# Shaping a minibinder for an ESAT-6-like protein

The target was an ESAT-6-like protein from Paenibacillus, possibly a single domain of it. Its binding site ran mostly along helices, forming a long hydrophobic strip bordered by charged side chains, with a loop tryptophan at one end.

Target sequence: MSGRIEVSPEELRRAAADIRSGSDYGGELVARMSQIIETLNAEWEGVSQQRFRTEAEETKAQLVNFIQMMNSMEQELMSIAARFAEADGQ

The starting binder had 82 residues and met this strip with three helices.

Starting sequence: MKRKKRRPKERLLSLLDDIRKFKRFIMRIYKLLEELVDPDTDDRDLRELFYKFFDRSELKTYLNLEPRLEEFLEELEEEEEE

Here is the predicted structure of the unmutated complex.
Amino acid sequence: MSGRIEVSPEELRRAAADIRSGSDYGGELVARMSQIIETLNAEWEGVSQQRFRTEAEETKAQLVNFIQMMNSMEQELMSIAARFAEADGQ
Amino acid sequence: MKRKKRRPKERLLSLLDDIRKFKRFIMRIYKLLEELVDPDTDDRDLRELFYKFFDRSELKTYLNLEPRLEEFLEELEEEEEE
């Protein structure tokens, strides 16, 4: 697949849409992780629970950062697609 | 399925399943970005976009979510057994 000479605006838009869908699903996962963390804090005691909470909060923070990167990528892909579409219009 | 007491096990299993689906979706996005990369392209913005996201070590970190939760699921199961 390397050496592809041109990428269409539609391919760029489709990639952006897929990335947005992934970002939305990631947000739902963050919400579910938060609910699970609070549920386990109420129901599960011990050293293992404390470790899980620490690791889960760190994982959640990393996921939030990745979601922000995906949102930025989606926006840049749409901007590039618009520029490509304008060039094709000639 | 055993239902003698409330357990976080079913919640962890559901979360793990969602993480697996999300991980597969991330891998698909990564592959999609690889297919959009054209080493001969003259477009600077497209090259910089992939440079920004494609070779970042953070992608590898995010793809490691599943094994950490599997370890905790095993620990939870050991606490339920004597």

Each step made one or two changes to the parent, the best design up to that point. All structures were generated by a model, and the effects on binding were predicted from them rather than measured.

## Step 1: L49M/L65R

L49M in binder helix 2 and L65R in helix 3 were together predicted to be neutral. Leucine 49 had rested against target M73, E76 and L77, while methionine kept only L77. Arginine 65 gave up target T59 and merely grazed Q62. The binder also shifted, bringing its F22 and I26 onto target M70, which may have offset the losses. The starting design remained the parent.

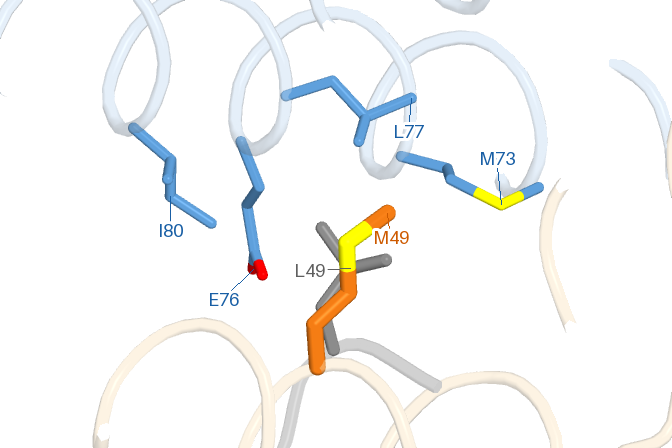
L49M, with the old side chain in gray, the new one in orange, and target M73, E76, L77 and I80 in blue. These views use one predicted model apiece and draw its polar contacts as dashes; the text counts only contacts that most of the models share.

## Step 2: L46D/L49F

The helix 2 pair L46D/L49F was predicted to impair binding and was dropped. The two leucines had covered target I80 and the patch around M73 and L77. The model could not place the variant reliably, so its contacts were unknown. A charged aspartate beside a hydrophobic isoleucine is a plausible cost, though the bulkier phenylalanine may also have contributed.

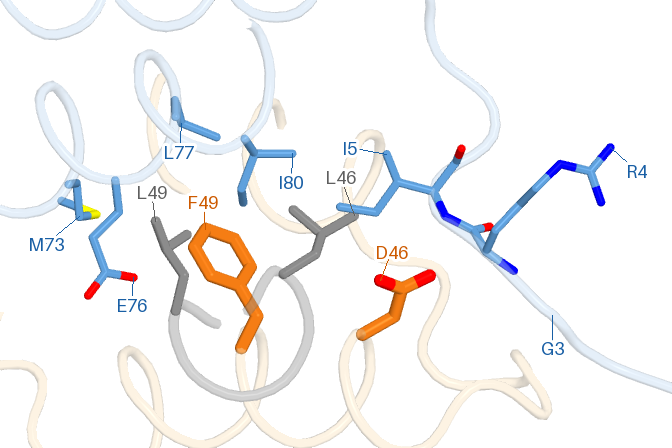
L46D and L49F, shown with target I5, M73, E76, L77 and I80.

## Step 3: R6W/I19Q

With R6W/I19Q in helix 1, the design was far less likely to bind, by the model, and the parent stayed. Binder R6 had made no consistent contact, whereas I19 had leaned on target L29. No dependable binding arrangement emerged. Putting a polar glutamine into a hydrophobic contact seems the likelier cause, but neither change was tested alone.

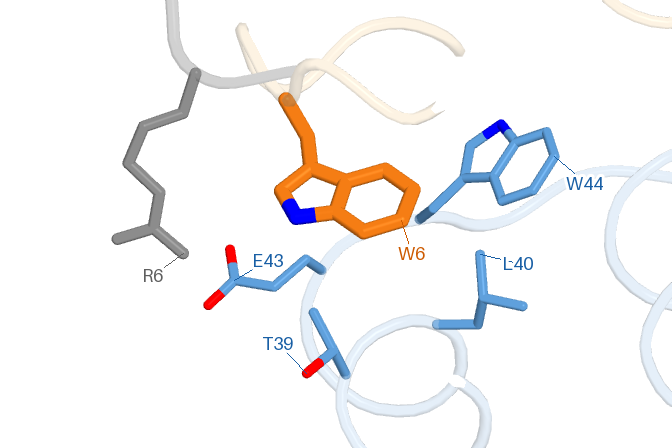
R6W, shown with target T39, L40, E43 and W44.

## Step 4: D38N/L76R

The modelled interaction got weaker with D38N/L76R, so neither change was kept. Binder D38 sat in a loop without a regular partner, while L76 in helix 3 had touched target W44. The variant's placement was uncertain, but replacing leucine with a charged arginine may have spoiled the packing against that ring.

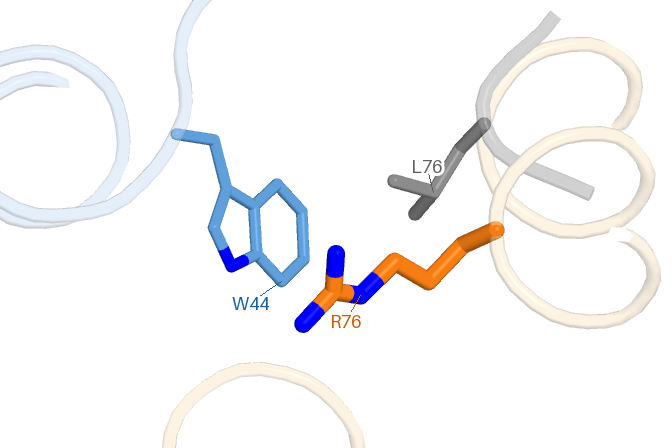
L76R, shown with target W44.

## Step 5: L76M

L76M, at the same helix 3 position, was predicted to improve binding and became part of the parent. Methionine touched target W44 just as leucine had, and new contacts appeared elsewhere, including binder D18 with target L29 and binder L65 with target Q62. A flexible side chain that stays nonpolar may settle more comfortably against the tryptophan, although the unchanged partner leaves that open.

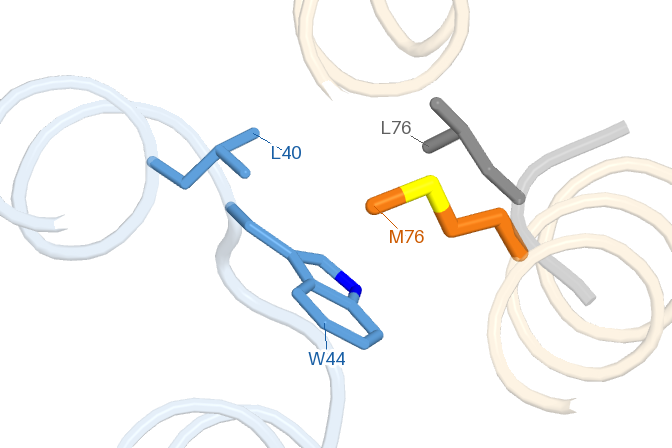
L76M, shown with target L40 and W44.

## Step 6: E75W

E75W in helix 3 was predicted to be deleterious and was discarded. The glutamate had formed a salt bridge with target R51 and a hydrogen bond to S48. Tryptophan still lay against S48 but made neither bond. This edge of the site appears to reward a matching charge more than added bulk.

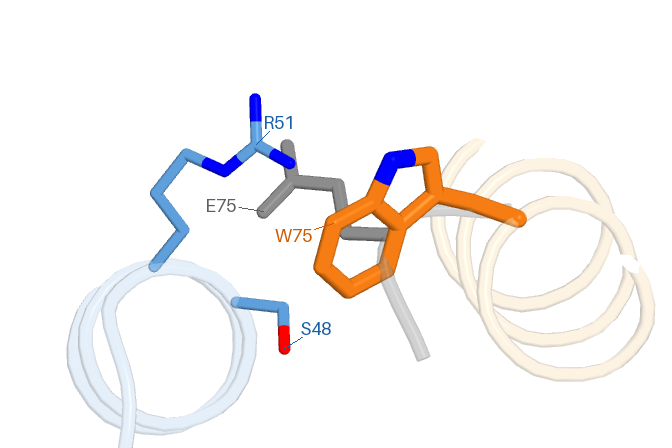
E75W, shown with target S48 and R51.

## Step 7: L15W/E75N

The L15W/E75N variant was expected to be a much weaker binder and was set aside. L15 in binder helix 1 had nestled against target M33 and I36, and binder E75 had engaged target S48 and R51. The model found no convincing placement afterward. Tryptophan may have been too large for the leucine's space, and neutral asparagine cannot replace a salt bridge.

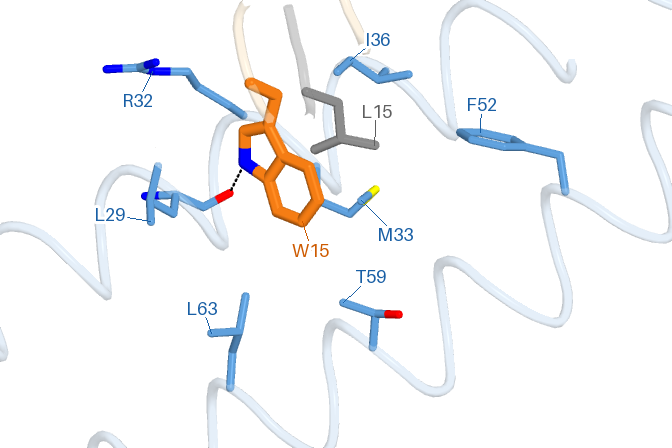
L15W, shown with target L29, M33, I36, F52 and their neighbors.

## Step 8: F72K

F72K alone made the modelled interaction far weaker, leaving the parent in place. From helix 3, the phenylalanine had spanned target W44, S48, R51, F52 and E55. Lysine retained only W44. The ring probably filled a broad space beside the target's aromatic residues that a slender, charged chain could not.

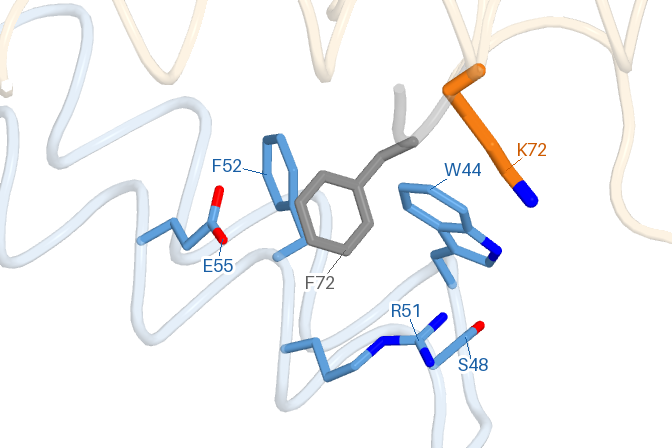
F72K, shown with target W44, S48, R51, F52 and E55.

## Step 9: D40P/L69F

D40P/L69F was predicted to be beneficial, and both changes were carried forward. In helix 3, phenylalanine 69 kept the leucine's contacts with target F52, A56 and T59 but lost E55. Binder position 40, in a loop, had no lasting target contact before or after. The larger ring may have filled its space better, or proline may have stiffened the loop. The contacts did not settle which mattered.

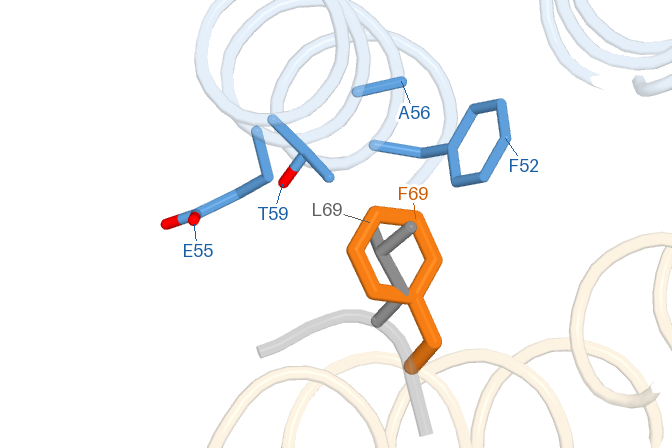
L69F, shown with target F52, E55, A56 and T59.

## Step 10: F22I/F72K

Combining F22I with F72K was predicted to impair binding severely, and the pair was rejected. In helix 1, isoleucine 22 held on to target L29 and L63 but lost V30, F66 and I67. Lysine 72 lost target W44 and put its positive charge near R51. Since F72K had already been very costly alone, this step said little about F22I.

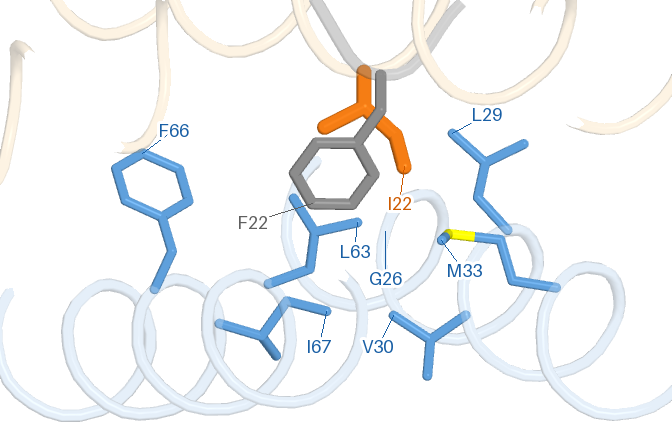
F22I, shown with target L29, V30, L63, F66, I67 and their neighbors.

## Step 11: Y62Q/E79N

Y62Q/E79N, both in helix 3, left the design much less likely to bind, by the model, and was not retained. Tyrosine 62 had lain against target Q62 and F66 and hydrogen-bonded to the Q62 backbone, whereas glutamine only brushed them. Glutamate 79 had hydrogen-bonded to target W44 and the V47 backbone, while the shorter asparagine made no persistent contact. Either loss, or both, could explain the drop.

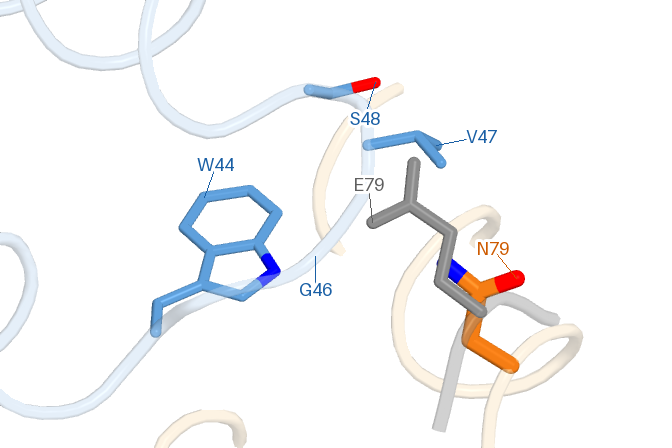
E79N, shown with target W44, G46, V47 and S48.

## Step 12: D18E/F22L

The modelled interaction got stronger with D18E/F22L in helix 1, giving a new parent. Glutamate 18 kept the aspartate's contacts with target L29 and M33 and added a salt bridge to R32. Leucine 22 retained target L29 and L63, gave up V30, F66 and I67, and picked up M33. The longer acid may have reached R32 more easily, or leucine may have fitted better. Either way, binder position 22 did not need a ring.

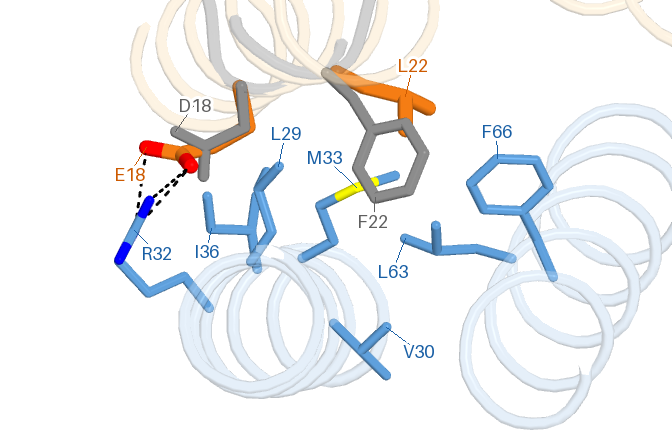
D18E and F22L, shown with target L29, R32, M33, L63 and their neighbors.

## Step 13: F25L/L65M

F25L/L65M was expected to give a weaker binder and was passed over. F25 in binder helix 1 had stretched across target G22, Y25, G26, L29, F66 and M70, and leucine lost G26, L29 and F66. In helix 3, methionine 65 kept target T59 and added L63. That makes F25L the likelier cause: glycines leave a hollow on a helix surface, which a flat ring can cover well.

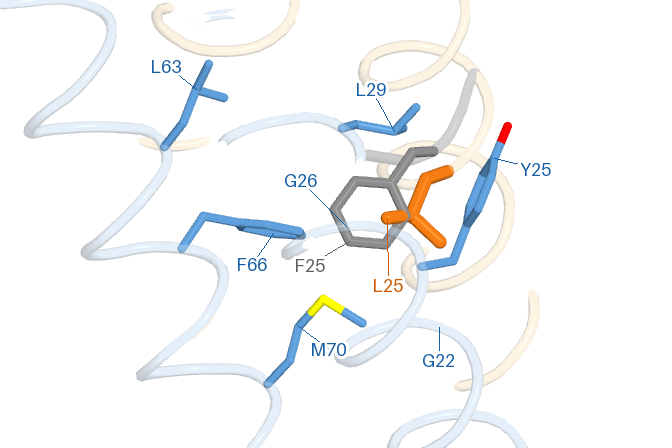
F25L, shown with target G22, Y25, G26, L29, F66 and M70.

## Step 14: L36Y

L36Y, near the end of helix 1, was predicted to be deleterious, so the leucine stayed. It had touched target L77, whereas tyrosine met V7 and A15. Nearby, binder I29 lost target I19 and F66, and binder L32 lost target A15. Despite some new contacts, the larger side chain seems to have disturbed its neighbors' packing.

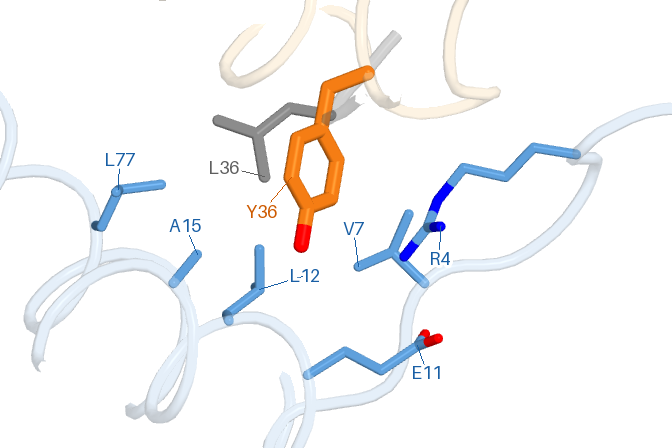
L36Y, shown with target V7, L12, A15, L77 and their neighbors.

## Step 15: E18D/F53L

By the model, E18D/F53L made binding less likely, and the parent was retained. Aspartate 18 preserved the glutamate's partners, including the salt bridge to target R32, so that bridge did not require the longer acid. In helix 2, phenylalanine 53 had covered target M69, S72, M73 and E76, but leucine reached only M73. That shrunken footprint is the more plausible explanation.

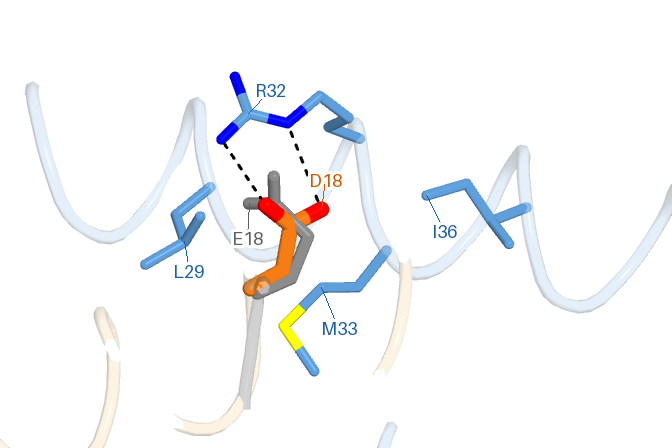
E18D, shown with target L29, R32, M33 and I36.

## Step 16: L12I/F25Y

The helix 1 pair L12I/F25Y was predicted to impair binding greatly and was not adopted. Isoleucine 12 traded target L40 for W44 and F52. Tyrosine 25 hydrogen-bonded to the backbone of target D18 and G22 but lost target Y25, G26, L29 and F66. Satisfying its hydroxyl may have drawn the ring out of its hydrophobic seat, though L12I could share the blame.

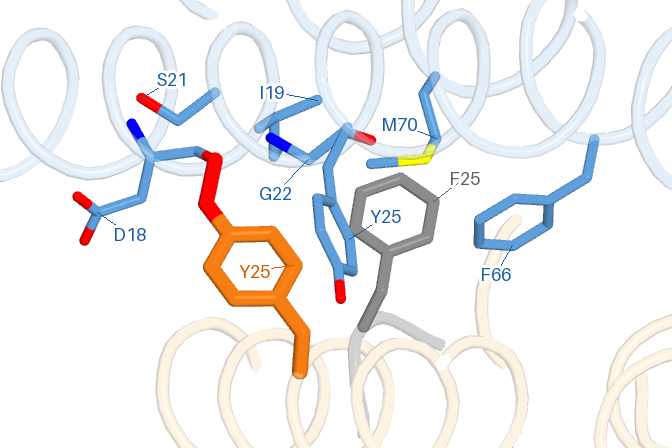
F25Y, shown with target D18, G22, Y25, F66, M70 and their neighbors.

## The resulting design

The best design came from step 12 and carried D18E/F22L/D40P/L69F/L76M. It was predicted to bind far better than the starting design, and the model was confident in its interface.

Final sequence: MKRKKRRPKERLLSLLDEIRKLKRFIMRIYKLLEELVDPPTDDRDLRELFYKFFDRSELKTYLNLEPRFEEFLEEMEEEEEE

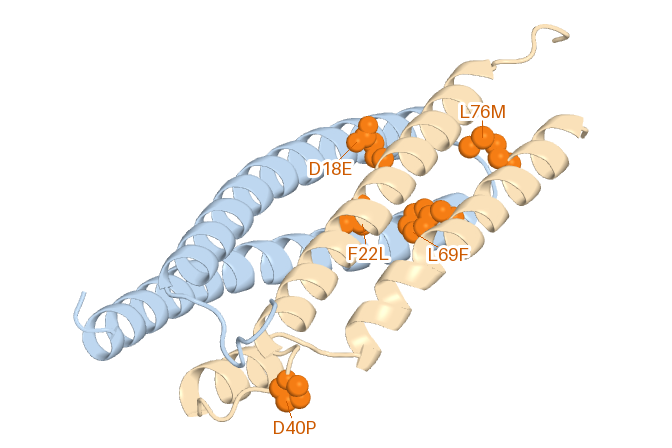
The final complex, with the target in pale blue, the binder in pale orange, and side chains that differ from the start as orange spheres.

## What this target wants from a binder

The predictions favor a long hydrophobic face with rings at particular places. The clearest case is binder F72, against target W44 and F52. Paired changes also point to binder F25 over target G22 and G26, binder F53 by target M69 and M73, and binder Y62 by target Q62 and F66. Between the rings, medium-sized nonpolar side chains suit the binder: methionine at 76, leucine at 36, and probably L15, I19 and L46. Binder L22, P40 and F69 belonged to favorable pairs, though none was tested alone.

Along the edges, the predictions favor acids. Binder E75, facing target R51 and S48, has the most direct support. Binder E79 at the target's W44 loop and an acid at binder position 18 facing target R32 also look worth keeping.

They argue against placing charged or polar groups in the hydrophobic face, shrinking the rings at binder positions 25, 53 and 62, and adding aromatic bulk at 36, 75 or probably 15. New contacts seem to be worth little on this target when they displace the packing and charge pairs already there.